Designing a nanobody against a conserved domain protein from [Ruminococcus] torques

A single phenylalanine sits in a loop among the leucines of our site, with polar and charged residues for company. The site belongs to a conserved domain protein from [Ruminococcus] torques, and the binder is a nanobody. Every structure and binding outcome here is a computed prediction, and none comes from an experiment.

Target sequence: MYTDTKTVGRKFELKAIMDNTSAYVDIEVNGELVRVKGKLAEGETFVLDTAKLTAKVVDSDTGETIRNGLSQLDELVFPELNPGGNEVLVSVSSAVFTELTIRGRSR

Starting nanobody: QVQLVESGGALVQPGGSLRLSCAASGFTLSNYIVRWYRQAPGKEREWVAGMNKKGTKISYEDSVKGRFTISRDDARNTVYLQMNSLKPEDTAVYYCNVDNYYEYWGQGTQVTVSS

Numbering runs sequentially along each chain, without an antibody scheme. At the start, binder Ile33 in CDR1 rests against target Leu53, Leu70, Leu76 and that phenylalanine, Phe78. Binder Arg35 hydrogen-bonds to the backbone of target Lys52 and Leu53, while Trp47 in the binder's framework lies against target Ala51 and Lys52.

What happens when the binder's CDR3 takes the replacement Asn100→Trp?

Result: The design is predicted to bind much more tightly, and Trp100 is carried forward. The asparagine only grazes the target, whereas the tryptophan lies against target Leu76 and hydrogen-bonds to the backbone of Ser71 and Leu73. Binder Asn52 also gains contacts with target Leu76 and Phe78, although binder Tyr101 leaves Ser71. The large ring probably covers nonpolar surface while helping to anchor the loop.

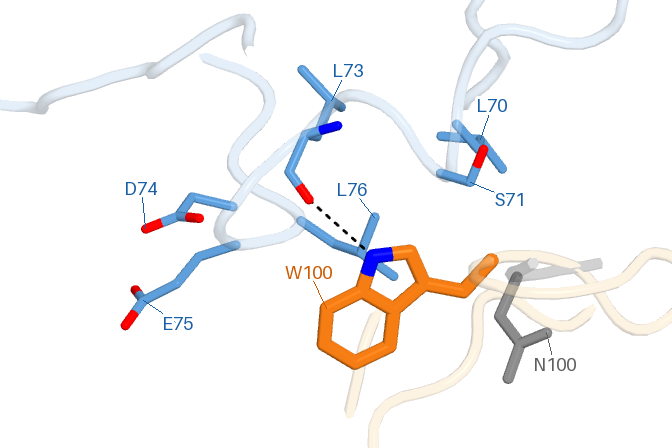
Asn100→Trp, with the old side chain gray, the new one orange and target residues, including Ser71, Leu73 and Leu76, blue. Here and below, any dashes link polar atoms that lie close in one sampled model; the description keeps to bonds found in a majority of the models.

What about Thr56→Lys, in CDR2?

Result: The predicted effect is positive, and Lys56 joins Trp100 in the best design so far. Threonine has no lasting contact, but lysine reaches target Met1 and Tyr2. Packing by its long carbon chain seems to outweigh the loss of binder Asn52's contact with target Phe78.

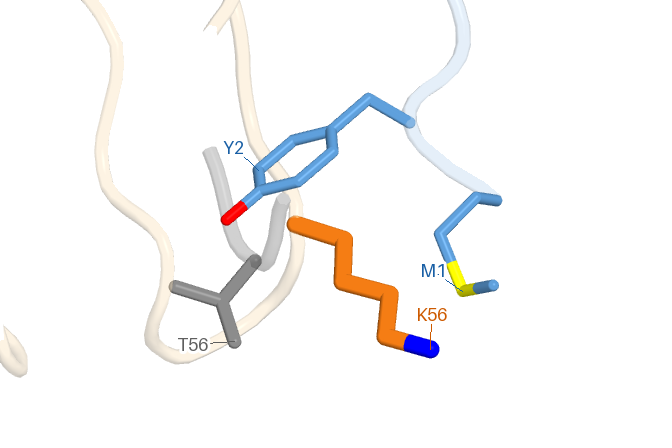
Thr56→Lys beside target Met1 and Tyr2.

How does this design respond to Met51→Gly in CDR2?

Result: It is expected to be a much weaker binder, so methionine stays. Packing against target Tyr2 disappears, and glycine merely brushes target Leu53. New contacts from binder Lys57 and Ser59 do not compensate. Removing the side chain may deprive CDR2 of internal support.

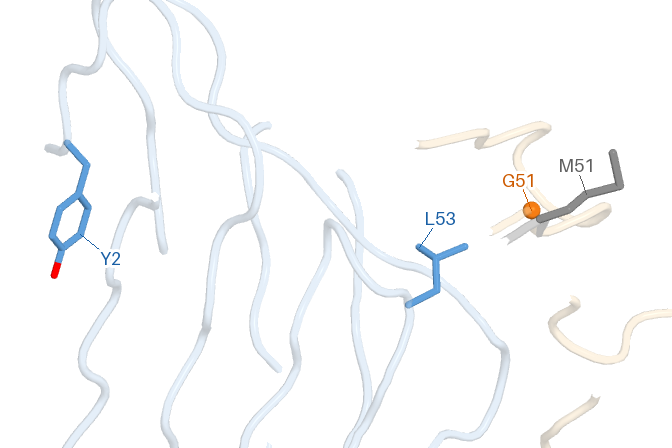
Met51→Gly with target Tyr2 and Leu53.

What do you expect from Lys57→Leu, also in CDR2?

Result: Leucine is predicted to impair binding and is dropped. Lysine hydrogen-bonds to the backbone of target Phe78 and lies against Glu80. Leucine touches target Thr5, Leu53 and Phe78, but its side chain offers neither a hydrogen bond nor a positive charge, which probably matters near a glutamate.

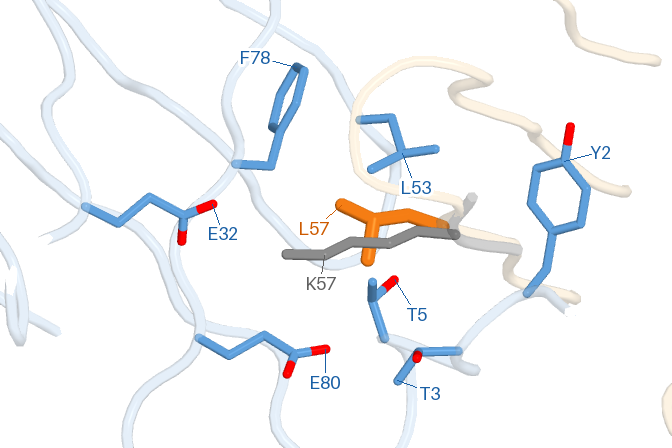
Lys57→Leu among target Thr5, Leu53, Phe78 and Glu80.

Suppose the next round makes Gly50→Ile in CDR2. What follows?

Result: The variant is predicted to bind far more weakly than the best design so far. Glycine just skims target Leu53, and with isoleucine the complex has no reliable modelled arrangement. There may be too little room for a branched side chain.

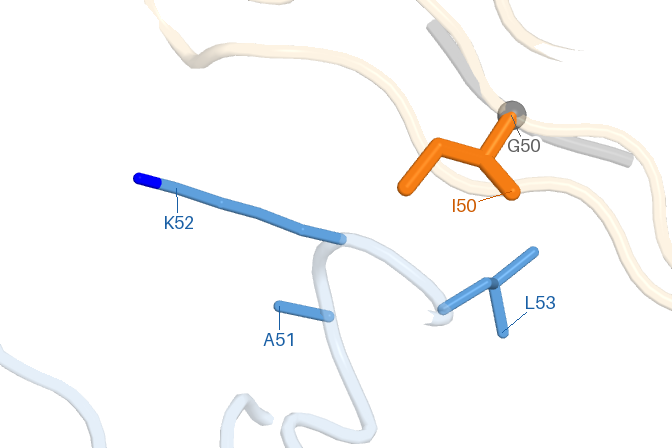
Gly50→Ile laid onto the earlier design's pose, near target Ala51, Lys52 and Leu53.

How does an aromatic ring fare in CDR2, with Lys57→Phe?

Result: The predicted effect is strongly negative, and lysine remains. The ring meets target Glu32, Val77 and Phe78, but the backbone hydrogen bond and the Glu80 contact are gone. As with leucine, nonpolar packing appears a poor substitute for a basic side chain.

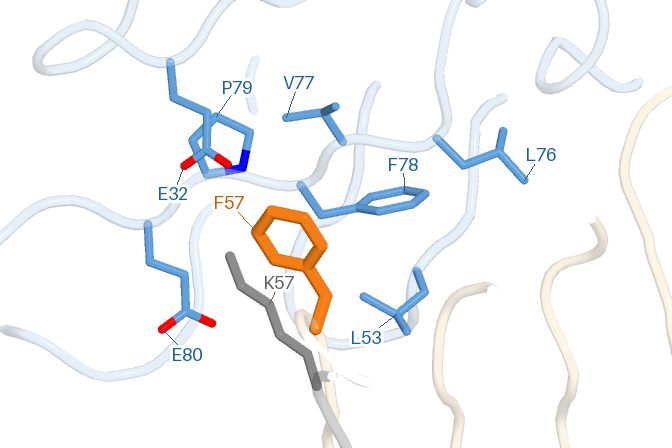
Lys57→Phe among target Glu32, Val77, Phe78 and Glu80.

And what of the same ring elsewhere in CDR2, as Gly50→Phe?

Result: This is expected to be a much weaker binder and is set aside. Glycine's light touch on target Leu53 gives way to a complex that cannot be placed with confidence. Crowding is again a plausible cause.

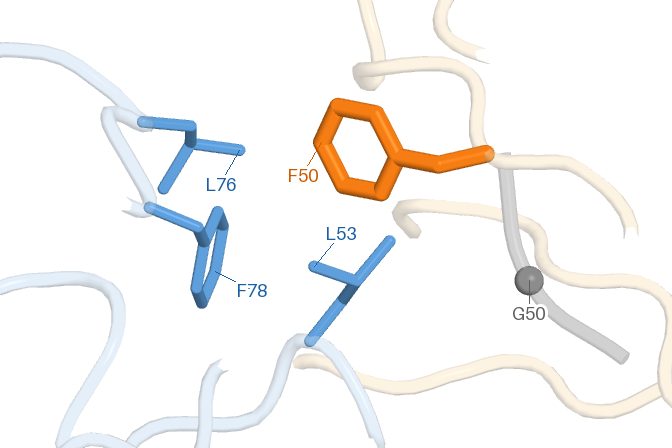
Gly50→Phe with target Leu53, Leu76 and Phe78.

What if Lys53→Phe in CDR2 comes together with Asp99→Leu in CDR3?

Result: The pair is predicted to impair binding severely, and neither is kept. Beforehand, binder Lys53 leans on target Tyr2, while binder Asp99 hydrogen-bonds to target Asn68 and touches Leu70. Leucine's side chain cannot make that bond, but the new geometry is uncertain and we cannot divide the blame.

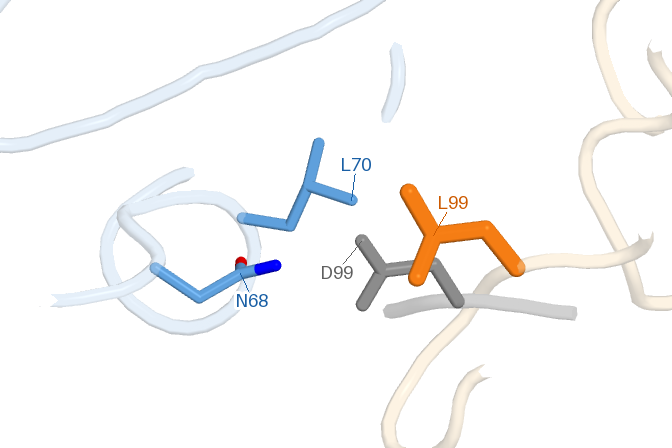
Asp99→Leu beside target Asn68 and Leu70.

Where does Asn52→Pro, in CDR2, take us?

Result: The design is predicted to bind much more weakly, so asparagine stays. Its hydrogen bond to the backbone of target Leu76 is lost, and the nanobody shifts, with proline against target Leu53 and a new salt bridge from binder Lys53 to target Glu75. Proline donates no hydrogen bond and constrains the backbone, and either property could be responsible.

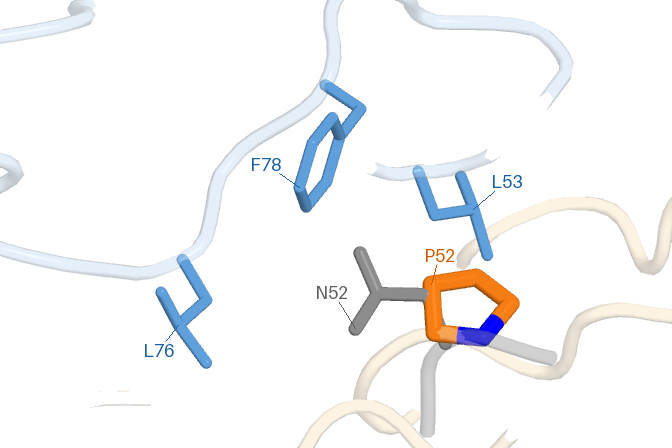
Asn52→Pro with target Leu53, Leu76 and Phe78.

How about Arg35→His in CDR1 combined with Asn52→Asp in CDR2?

Result: The predicted effect is large and negative, and both are discarded. The original residues hydrogen-bond to the target's backbone, arginine at Lys52 and Leu53 and asparagine at Leu76. The variant yields no trustworthy arrangement. Histidine's shorter reach or aspartate's lack of a side-chain donor might explain it, but this round cannot separate them.

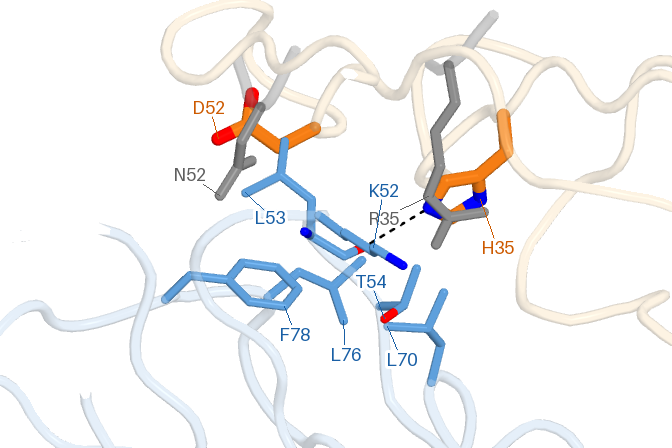
Arg35→His and Asn52→Asp with target Lys52, Leu53, Thr54 and Leu76.

What do two alanines do, Lys57→Ala in CDR2 and Asp99→Ala in CDR3?

Result: Together they are predicted to impair binding greatly and are not retained. The side chains that reach target Phe78, Glu80, Asn68 and Leu70 shrink to methyl groups, and the binder's placement becomes uncertain. Losing polar anchors in both loops is a likely cause, with each one's share unknown.

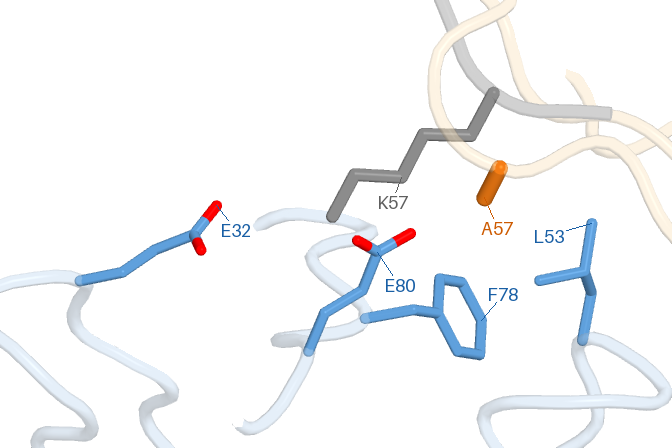
Lys57→Ala near target Glu32, Leu53, Phe78 and Glu80.

What difference does one extra methylene make, in Asp99→Glu?

Result: We expect a much weaker binder than the best design so far. Glutamate still hydrogen-bonds to target Asn68 and touches Leu70, so these contacts alone do not explain the loss. The nanobody does shift, perhaps to accommodate the longer side chain.

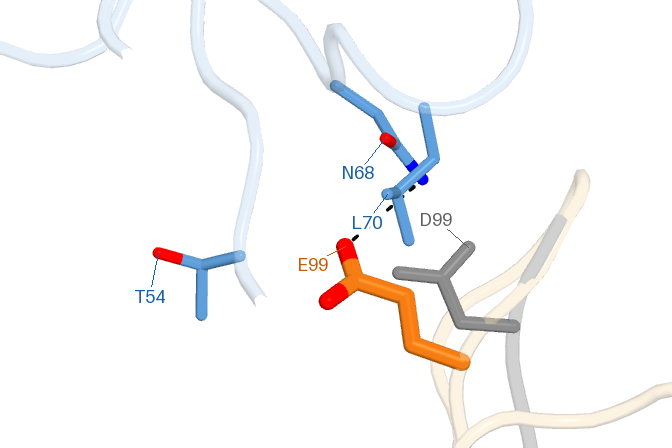
Asp99→Glu with target Thr54, Asn68 and Leu70.

Back in CDR2, what comes of Met51→Phe?

Result: Predicted binding is essentially unchanged, and methionine is retained. Phenylalanine gives up target Tyr2 and only grazes Leu53, while binder Arg35 loses its bond to target Lys52. Glycine and phenylalanine both lose Tyr2 yet fare very differently, which suggests that bulk here matters more than that contact.

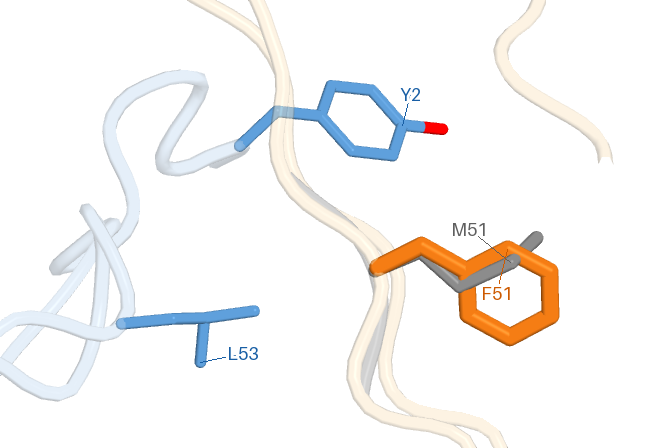
Met51→Phe with target Tyr2 and Leu53.

How does a flexible, charged side chain do, in Gly50→Arg?

Result: Arginine is predicted to impair binding sharply, and glycine stays. Where glycine sits lightly by target Leu53, arginine leaves no dependable picture of the complex. Branched, aromatic and charged replacements now share an outcome, pointing to limited space or a need for glycine's backbone freedom.

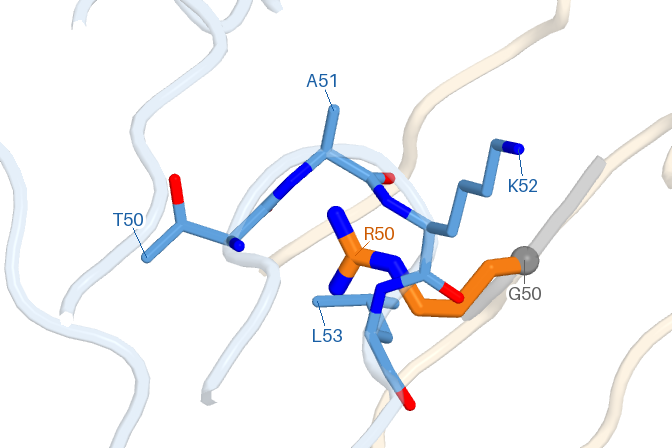
Gly50→Arg laid onto the earlier design's pose, near target Thr50, Ala51, Lys52 and Leu53.

What happens with a small polar residue in CDR3, Asp99→Ser?

Result: The variant is predicted to bind far more weakly and is dropped. Serine scarcely reaches target Asn68 and Leu70, and the hydrogen bond disappears. Taken with glutamate, this suggests that aspartate's particular length suits the position.

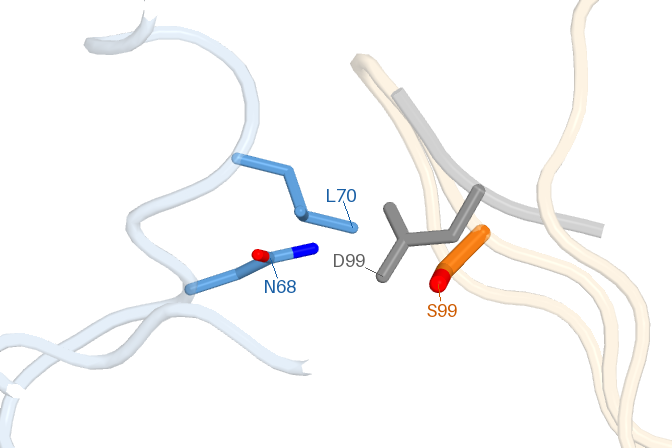
Asp99→Ser beside target Asn68 and Leu70.

And further along CDR3, what does Glu103→Ser do?

Result: The predicted effect is strongly negative, so glutamate remains. It too hydrogen-bonds to target Asn68, which serine hardly touches. That target amide appears to be held best by both acidic side chains together.

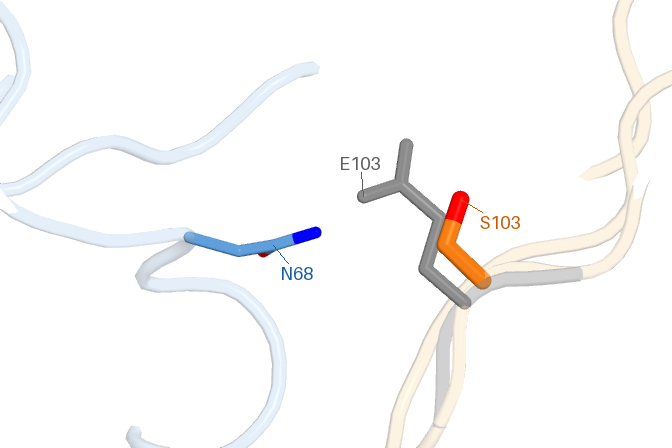
Glu103→Ser beside target Asn68.

What should we expect from Gly50→Asp paired with Asp99→Glu?

Result: This is expected to be a far weaker binder, and neither replacement is kept. The earlier contacts with target Leu53, Asn68 and Leu70 can no longer be modelled reliably. Glu99 is already unfavorable alone, so we learn little about Asp50 itself.

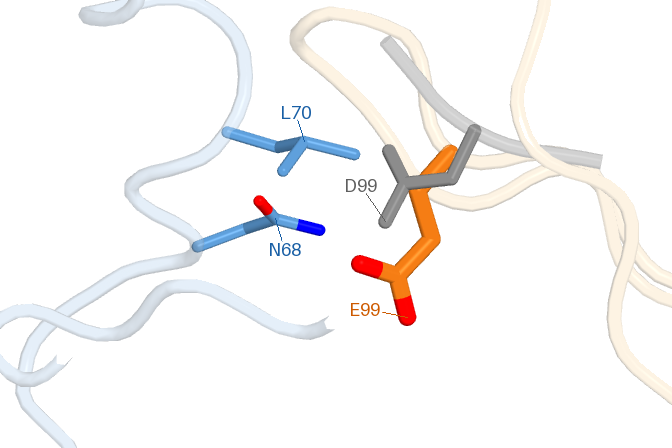
Asp99→Glu laid onto the earlier design's pose, beside target Asn68 and Leu70.

What if CDR2 takes both Lys54→Arg and Lys57→Arg?

Result: The pair is predicted to improve binding and becomes part of the best design so far. Arg54 preserves the salt bridge to target Glu75 and the packing against Val77, and adds Leu76. Arg57 gives up the backbone bond to target Phe78 and forms a salt bridge with Glu80, while the backbone of binder Ile58 gains hydrogen bonds to target Thr5. Arginine's broad charged group may suit this acidic loop, though neither replacement can take the credit alone.

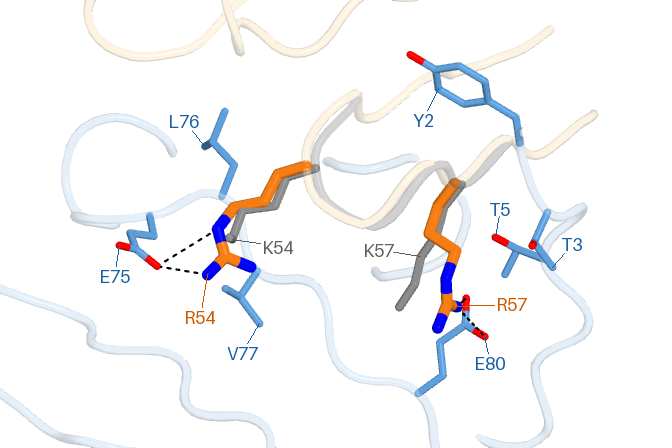
Lys54→Arg and Lys57→Arg with target Thr5, Glu75, Leu76, Val77 and Glu80.

From there, how does Arg54→Asn fare?

Result: It is predicted to bind much more weakly, and arginine stays. The short, neutral asparagine loses target Glu75, Leu76 and Val77, and binder Met51 and Lys56 lose their packing at the start of the target chain. Binder Arg57 gains contacts without rescuing the design, so reach and charge at position 54 probably matter.

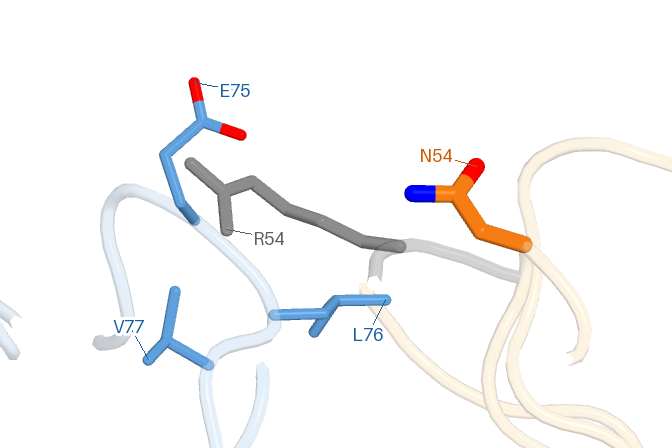
Arg54→Asn with target Glu75, Leu76 and Val77.

The best design overall carries Asn100→Trp, Thr56→Lys, Lys54→Arg and Lys57→Arg. It is predicted to bind much more tightly than the starting nanobody, and its interface is modelled with confidence.

Final nanobody: QVQLVESGGALVQPGGSLRLSCAASGFTLSNYIVRWYRQAPGKEREWVAGMNKRGKRISYEDSVKGRFTISRDDARNTVYLQMNSLKPEDTAVYYCNVDWYYEYWGQGTQVTVSS

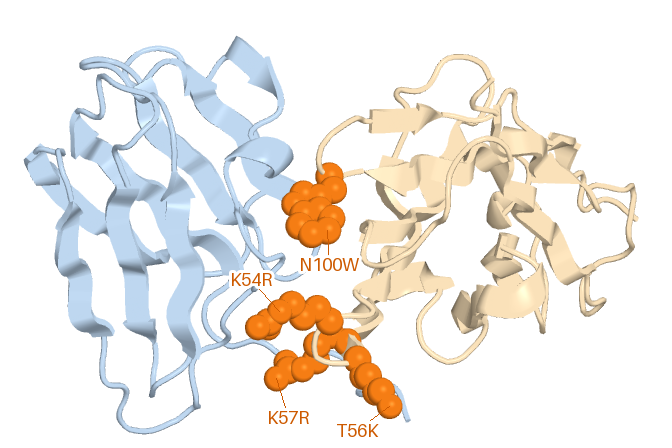
The whole final complex, with the target pale blue, the binder pale orange and the side chains that differ from the start as orange spheres.

So what does this target want from a binder? The predictions favor covering its nonpolar patch, with binder Ile33 against target Leu70, Leu76 and Phe78, and a tryptophan at binder position 100 that both packs and hydrogen-bonds. They favor long, basic side chains in CDR2: arginines at 54 and 57 facing target Glu75 and Glu80, and lysine at 56 against target Met1 and Tyr2. They also favor keeping binder Asp99 and Glu103 on target Asn68, and the donors Arg35 and Asn52 on the target's backbone, although Arg35 is never changed alone and Ile33 is never changed at all.

Within the binder, the predictions favor glycine at 50 and a bulky residue at 51. They argue against nonpolar replacements at 57, proline at 52, short neutral side chains at 54 or 103, and lengthening or shortening Asp99. In these models, added packing helps at positions that previously did little, but it does not repay the loss of a well-placed polar contact.